Side-chain swaps in a minibinder against a Helicobacter pylori helicase

The starting design was a 70-residue minibinder of four helices, set against a DEAD/DEAH box helicase from Helicobacter pylori. All structures and binding effects described here are model predictions, not experimental findings.

Target sequence: MIANYWKRVFLKISISIFQRVIRPCLNTSQFYDPKNIIRWINVEGEHKLEKTSSYNKDQVQKIIELLEQINRALNQRKIRKTIGIITPYNAQKRCLRSEVEKYGFKNFDEIKIDTVDAFQGEEADIIIYSTVKTCGNLSFLIDSKRLNVAISRAKENLIFVGKKSFFENLRSDEKNIFSAILQVCR

Starting design: SERERKIRYLRRSLRRIKRYLERYLRRTGEEEELSEIERIDVDELARVFVETMTPEEEILLQLQARAARQ

Co-folded model of the target and the binder:
Amino acid sequence: MIANYWKRVFLKISISIFQRVIRPCLNTSQFYDPKNIIRWINVEGEHKLEKTSSYNKDQVQKIIELLEQINRALNQRKIRKTIGIITPYNAQKRCLRSEVEKYGFKNFDEIKIDTVDAFQGEEADIIIYSTVKTCGNLSFLIDSKRLNVAISRAKENLIFVGKKSFFENLRSDEKNIFSAILQVCR
Amino acid sequence: SERERKIRYLRRSLRRIKRYLERYLRRTGEEEELSEIERIDVDELARVFVETMTPEEEILLQLQARAARQ
């Protein structure tokens, strides 16, 4: 049918173009850019287990570095923004809260750190999503309804933090919503 | 109805993306791709997506519509 052809052509062209446009190259001038609204920041470090939850300290550290850089960029512009940090794992939430509280950021009106479920009904100017997992079972992470809610909470910037190769190297029958995000967010 | 609300939401997102693609393709001079995009009827495209959209495609469209705000 012609309409199915249109869907195929639309997706082929849109994916190709947005892969060219959303290609992040982070430096000081790009840590806050209202025109570069979706990014994926690669972190190679492996997650660890804590009872029935998962955490990834390398992602926590990268997020701290990112917050310092964003705060500096906002300070240079003399503006303030709100930050939301979202992760599906309680262990990662606790690690993030413990580390972030050690800093006094001048240009953040609020830093809210929570799981996807607890973040419903709220929004922030900049959302940072910590994926945590680098191998193994993804069923908890890939719930598309929860991810859609998290994405809708970002008013300006949406930043994913995670191991790209894990999601990119999945077999075709294991492809998931994060694999799809990476098709856009190279 | 709920289906009609989904179609209206998708139509808005698809229209935003289509306009962005058209501007981009005009700027780069990619005339063949521009012609293909310009021929697409957004109302019919939205109806096809409502009937066939996977969760992965839904996320892609949401991200693309967000990026098209640039």
């Amino acid at each position: 049918m012609i309409a199915n052809y249109w869907k195929r052509v639309f997706l082929k062209i849109s994916i190709s173009i947005f892969q060219r446009v959303i290609r992040p190259c982070l430096n000081t001038s790009q840590f806050y850019d209202p025109k570069n609204i979706i990014r994926w920041i690669n972190v190679e470090g492996e997650h660890k287990l804590e009872k029935t939850s998962s955490y990834n300290k390398d992602q926590v550290q990268k997020i701290i570095e990112l917050l310092e850089q964003i705060n500096r960029a906002l300070n240079q512009r003399k503006i303030r923004k709100t930050i939301g940090i979202i992760t599906p794992y309680n262990a990662q939430k606790r690690c993030l809260r413990s580390e972030v509280e050690k800093y006094g950021f001048k240009n953040f009106d609020e830093i809210k750190i929570d799981t996807v479920d607890a973040f419903q009904g709220e929004e922030a100017d900049i959302i940072i999503y910590s994926t945590v997992k680098t191998c193994g079972n993804l069923s908890f992470l890939i719930d598309s309804k929860r991810l859609n809610v998290a994405i809708s909470r970002a008013k300006e910037n949406l930043i994913f933090v995670g191991k790209k190769s894990f999601f990119e190297n999945l077999r075709s029958d294991e492809k998931n919503i994060f694999s799809a995000i990476l098709q856009v967010c190279r | 109805s709920e289906r009609e609300r989904k179609i209206r939401y998708l139509r808005r997102s698809l229209r935003r993306i289509k306009r962005y693609l058209e501007r981009y393709l005009r700027r780069t001079g990619e005339e063949e791709e521009l012609s293909e995009i310009e021929r697409i009827d957004v109302d019919e495209l939205a109806r096809v997506f409502v009937e066939t959209m996977t969760p992965e495609e839904e996320i892609l469209l949401q991200l693309q519509a967000r990026a098209a705000r640039q």

The binder's first three helices gathered around the target's N-terminal helix, covering the nonpolar side chains of W6, F10, I13, I17 and F18. Its fourth helix reached across to a neighbouring surface that included target I38, I151 and I181. Salt bridges joined binder E30 to target R20 and binder E57 to target K7. Each mutant was made from the running best, initially this design, and compared with it.

The first mutant carried E to M at position 33, I to V at 40, L to V at 63 and R to D at 66. Binding-wise, it was predicted to be impaired. Binder R66 had lain against target I38 and A154 and hydrogen-bonded to the backbone of I151 and A154, whereas the short aspartate only grazed I151. Binder V63 gained target V184 but lost I151 and I181. Positions 33 and 40 kept their partners, so the loss of reach in helix 4 seems the likelier cause.

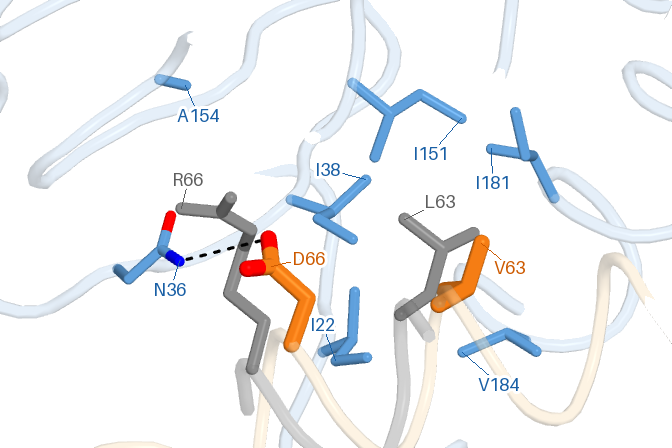
R66D and L63V near target I38, I151, A154 and I181, with old side chains gray, new ones orange and target residues blue. Here and below, any dashes link polar atoms that lie close in one sampled model; the description keeps to bonds found in a majority of the models.

Next came M to E at position 53 and A to V at 67. Due to this pair, the predicted interaction was severely undermined. No reliable pose emerged, leaving only the old contacts to reason from. Binder M53, in the loop before helix 4, had just brushed target K7, while binder A67 had rested on target F18 and I22. Either the new charge or the extra bulk could have been responsible.

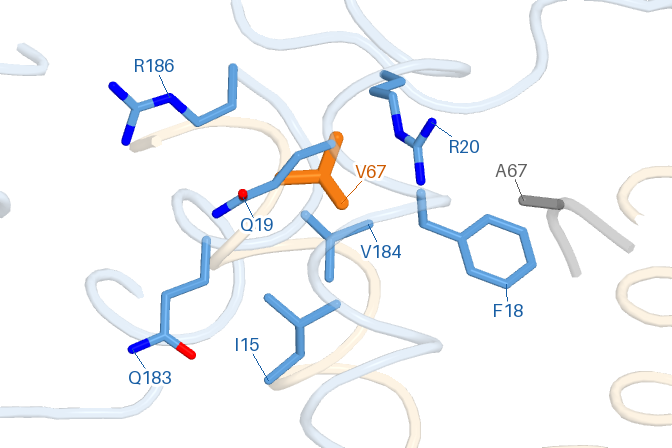
A67V laid onto the earlier design's pose, near target I15, F18 and Q19.

Another mutant combined K to Y at position 18, E to I at 44, I to M at 59 and Q to K at 62. These swaps rendered the binder far less potent at binding the target in the model, which could not place it with confidence. Binder positions 18 and 44 had contributed little contact, but I59 had nestled among target N148, I151, I177 and I181, with binder Q62 also on I151. Disturbing that patch is one possible explanation.

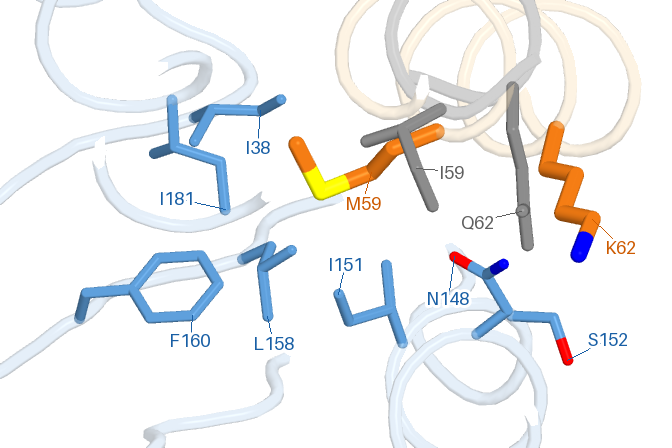
I59M and Q62K near target N148, I151, S152 and I181.

The next swaps were I to T at position 37, I to V at 59, R to M at 66 and A to I at 67. Binding-wise, the mutant was predicted to be improved. Binder M66 gave up the arginine's backbone hydrogen bonds but spread over target I37, A154 and E156 through L158. Binder I67 kept target F18 and I22 and added I37 and I38. The other two swaps shed contact, with binder T37 drawing away from target I13 and V59 retaining I151 and I181.

Greater nonpolar coverage at the end of helix 4 plausibly outweighed those losses, though no swap was tested alone. The room for isoleucine at 67 also shifted suspicion for the earlier setback from V67 toward E53. This mutant became the running best, and all four swaps were carried forward.

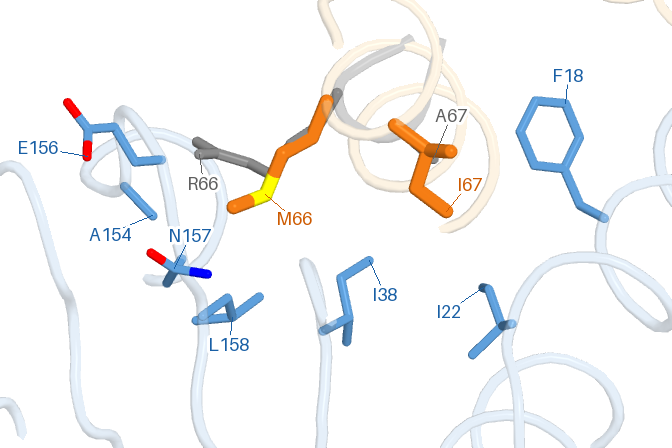
R66M and A67I with target F18, I22, I38, A154 and L158.

Then came L to I at position 25, E to Q at 30, Q to Y at 62 and I to Y at 67. Due to these swaps, the computed interaction was undermined. Binder I25 still met target I17, and both tyrosines found backbone hydrogen bonds, Y62 to target I151 and S152 and Y67 to target V21. Neutral Q30, however, lost the salt bridge to target R20. The new bonds may not have repaid the loss of that charge pair.

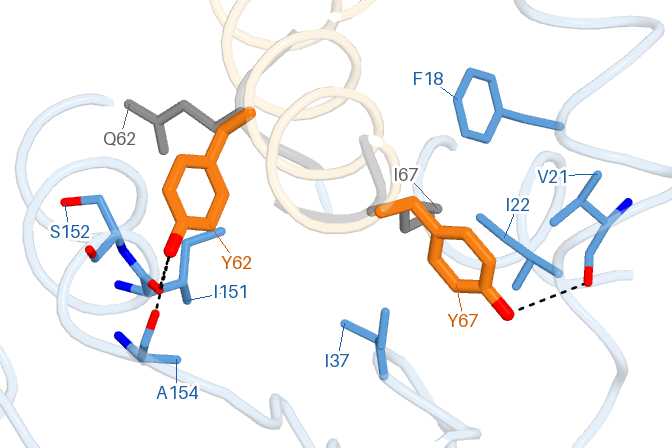
I67Y and Q62Y with target F18, V21, I22, I151 and S152.

A further mutant had E to Q at position 44, F to R at 49, V to A at 59 and L to F at 60. The set rendered the binder much less potent in predicted binding, and no dependable pose was found. Binder F49 had covered target K7, F10 and L11, so arginine would bring a positive charge beside a lysine and two hydrophobic residues. Alanine at 59 would also offer less to target I151 and I181. Either could have hurt, as could the other swaps.

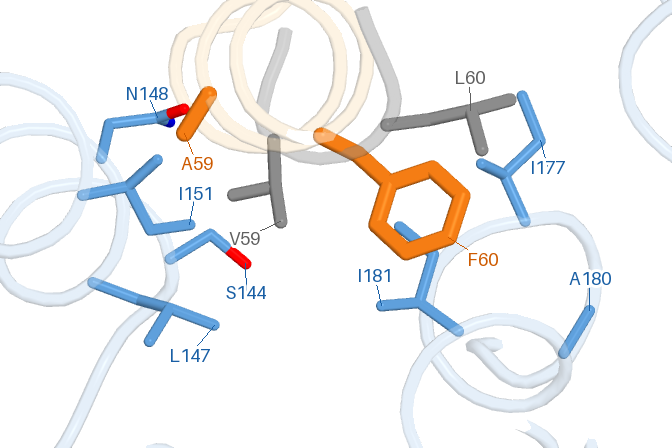
L60F and V59A laid onto the earlier design's pose, near target I151, I177, A180 and I181.

Y to F at position 20 was then paired with L to Y at 60. Binding-wise, this mutant was modelled as impaired. Binder F20 kept the tyrosine's partners, target F18 and V21, while position 60 moved from target I15 to A180. A large ring with a polar tip may suit that nonpolar spot less well than leucine, but the contacts give no clear answer.

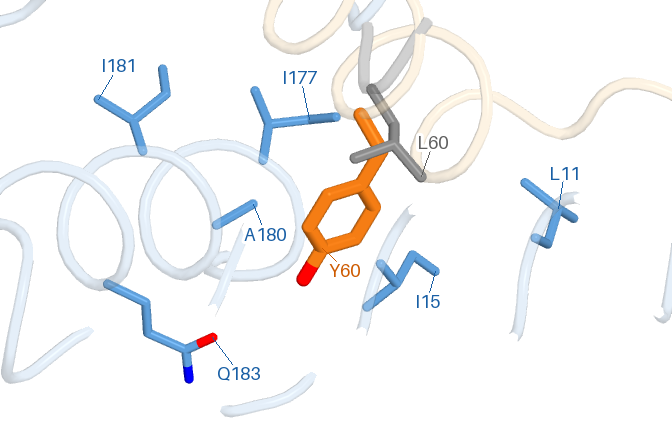
L60Y near target L11, I15, I177 and A180.

The following mutant carried E to L at position 36, T to V at 37, L to F at 61 and R to H at 69. Due to the combination, the predicted interaction was weakened. Binder L36 settled against target W6, V9 and I13, and V37 against I13. But binder F61 lost the leucine's contact with target F10, and H69 lost the arginine's hydrogen bonds to the backbone of target A154 and K155. Binder E44 and L45 also slipped off target W6, so the gains in helix 2 apparently failed to cover losses elsewhere.

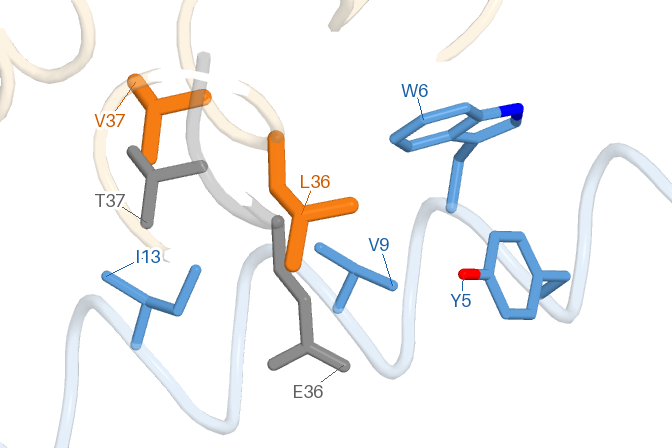
E36L and T37V with target W6, V9 and I13.

Next were E to S at position 58, L to F at 63, Q to M at 64 and M to I at 66. Together they rendered the binder less potent at binding, as computed. Binder S58 hydrogen-bonded to target N148, and F63 extended to target F18, L158 and F160. Against that, binder M64 could not keep the hydrogen bond to target S14, and branched I66 retained only target I37. Binder Y20 and L21 also lost target F18, suggesting that the new ring disturbed existing packing.

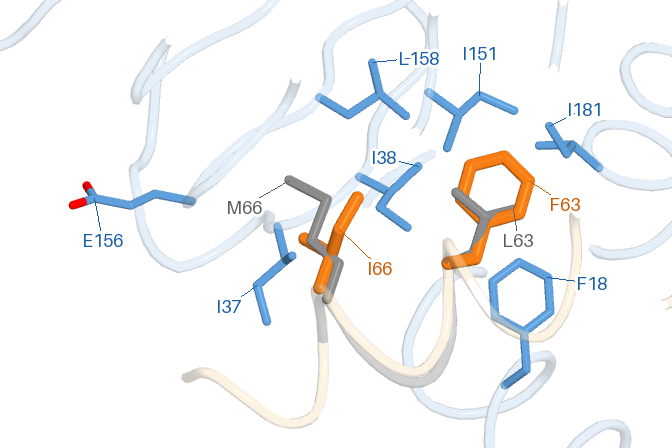
L63F and M66I with target F18, I37, I38, I151 and L158.

E to P at position 33 was then combined with Q to R at 64. Binding-wise, the mutant was expected to be improved. Binder P33, like the glutamate, hardly met target I13. Binder R64 stayed against target F18 and traded the hydrogen bond with S14 for one to the backbone of target R186. Arginine's long stem can lie on an aromatic ring while its tip reaches a distant oxygen, which may explain the gain, though proline could have helped by stiffening the binder. This became the running best, with both swaps kept.

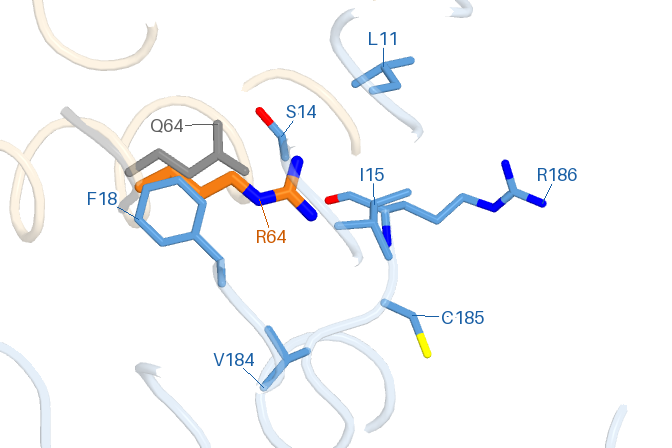
Q64R with target S14, F18 and R186.

The next mutant had L to I at position 14 and M to E at 53. Due to these swaps, the modelled interaction was badly undermined, with no trustworthy pose. Binder L14 had leaned on target F10, and isoleucine's branching might fit there poorly. Still, E53 had now accompanied a large loss with two different partners.

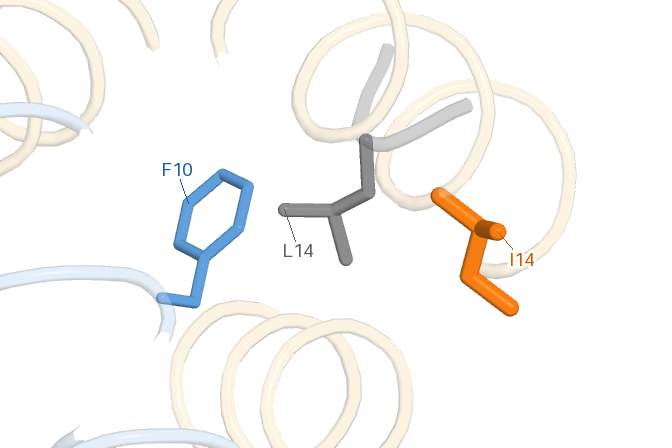
L14I laid onto the earlier design's pose, beside target F10.

R to D at position 39 and M to K at 53 followed. They rendered the binder far less potent in predicted binding, again without a settled pose. Binder R39 had lain along target W6, which a short aspartate would struggle to cover. Both charges at 53 had now fared badly, although never alone. Since the methionine scarcely met the target, it may instead support the binder's own fold.

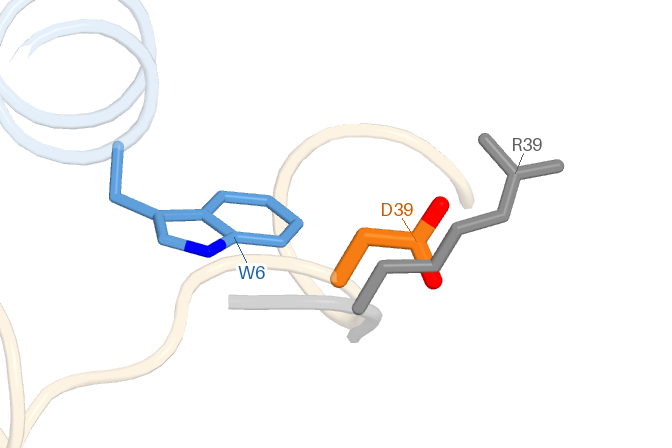
R39D laid onto the earlier design's pose, beside target W6.

Another pair was Y to F at position 24 and F to L at 49. Binding-wise, this mutant was predicted to be impaired. Binder F24 kept target I17 and V21 and added R20. Binder L49 held on to target K7 but no longer reached F10 or L11. Leucine preserved the hydrophobic character, yet it probably lacked the size to fill this site.

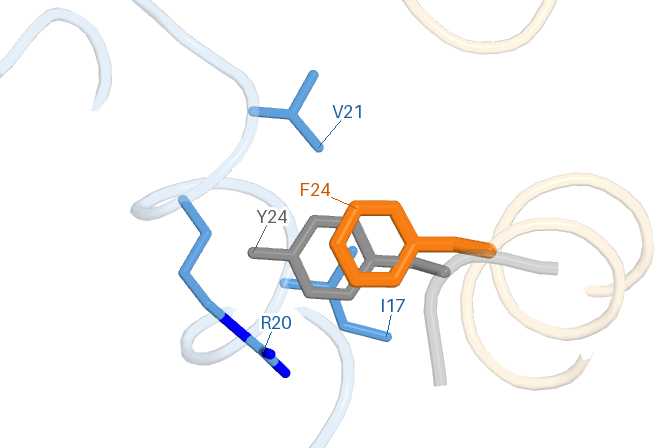
Y24F with target I17, R20 and V21.

Then came Y to K at position 24, L to F at 25, F to I at 49 and R to Y at 64. Due to this set, the predicted interaction was greatly undermined, and the placement became uncertain. Binder Y24 and L25 had shared target I17, a nonpolar partner ill suited to lysine. The ring at 49 and the arginine that had bonded to target R186 were also gone, so blame cannot be assigned to any one swap.

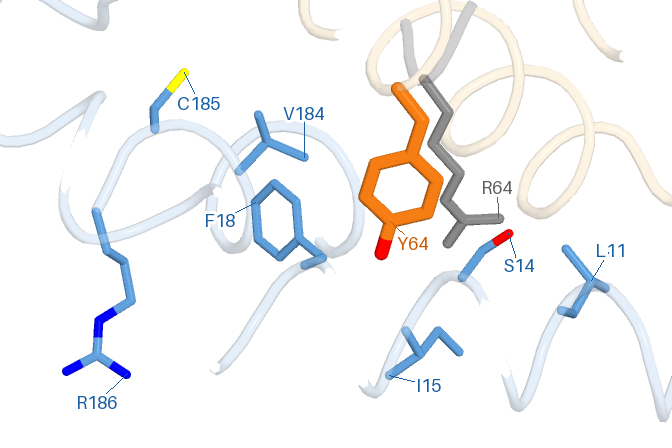
R64Y near target S14, F18 and R186.

L to G at position 45 was tried with P to M at 55. The pair rendered the binder much less potent in the model, which gave no convincing pose. Binder L45 had covered target W6, K7 and F10, and glycine both removes that surface and tends to loosen a helix. Binder P55, at the start of helix 4, had met target K145 and made a backbone hydrogen bond with N148. Both swaps may have cost shape as well as contact.

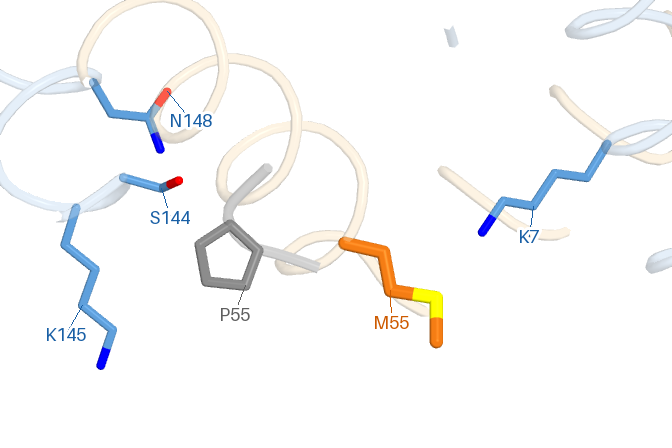
P55M laid onto the earlier design's pose, near target S144, K145 and N148.

E to F at position 30 was then joined with F to L at 49. Binding-wise, the mutant was computed to be severely impaired. Binder L49 again kept only target K7, and F30 found no stable partner in place of the salt bridge to target R20. The drop was larger than when L49 came with F24, which supports a role for the glutamate's charge.

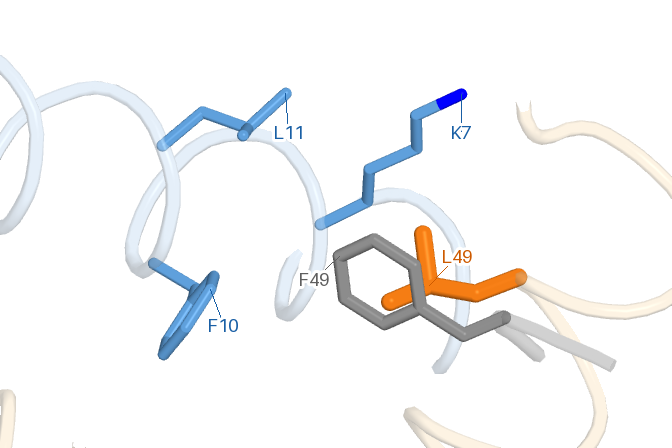
F49L with target K7, F10 and L11.

A further mutant carried Y to F at position 24, L to T at 45, T to S at 52 and L to I at 63. Due to these swaps, the expected interaction was heavily undermined, and no pose could be trusted. Threonine at 45 would offer target W6 and F10 a smaller, more polar surface. Binder T52 had hydrogen-bonded to target K7, and binder L63 had sat among target I38, I151 and I181. F24 had been compatible with a pose before, so the other swaps are likelier suspects.

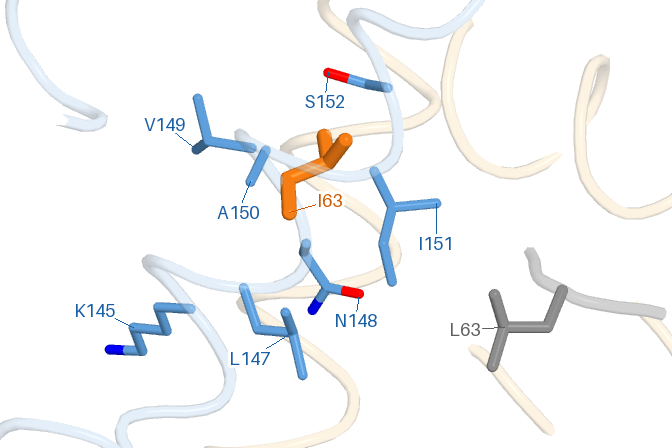
L63I laid onto the earlier design's pose, near target L147, N148 and I151.

The best design overall was the one that gained P33 and R64 on top of T37, V59, M66 and I67. It was predicted to bind far better than the start, with a confidently modelled interface.

Final design: SERERKIRYLRRSLRRIKRYLERYLRRTGEEEPLSETERIDVDELARVFVETMTPEEEVLLQLRAMIARQ

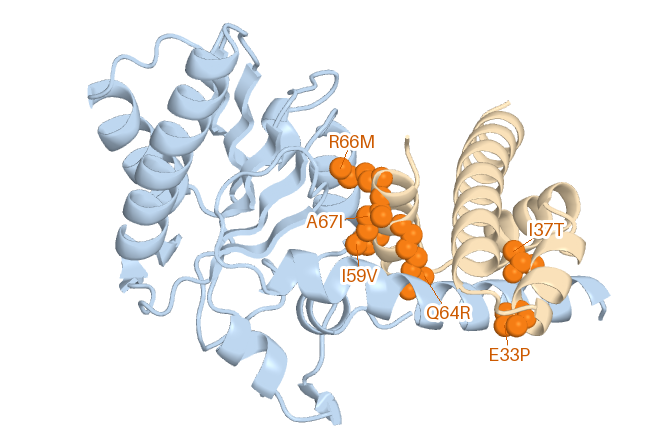
The whole final complex, with the target pale blue, the binder pale orange and side chains that differ from the start as orange spheres.

For this target, the predictions favor broad nonpolar coverage of its N-terminal helix, held by a few polar anchors. That means leucine at binder position 45 and phenylalanine at 49 around target F10, with Y20, L21, Y24 and L25 over the stretch from target I17 to V21. The anchors are binder E30 for target R20, and binder T52 and E57 for target K7. Along helix 4, they favor medium aliphatic side chains at 59, 60 and 63 around target I151 and I181, a flexible methionine at 66 and isoleucine at 67 near target I37 and I38, and arginine at 64 reaching the target's backbone.

They argue against a charge at binder position 53, smaller or polar residues at 45 and 49, loss of the acid at 30, short side chains at 66 and extra aromatic rings in helix 4. Because the swaps always came in groups, these preferences are inferences, firmest where the same pattern recurred.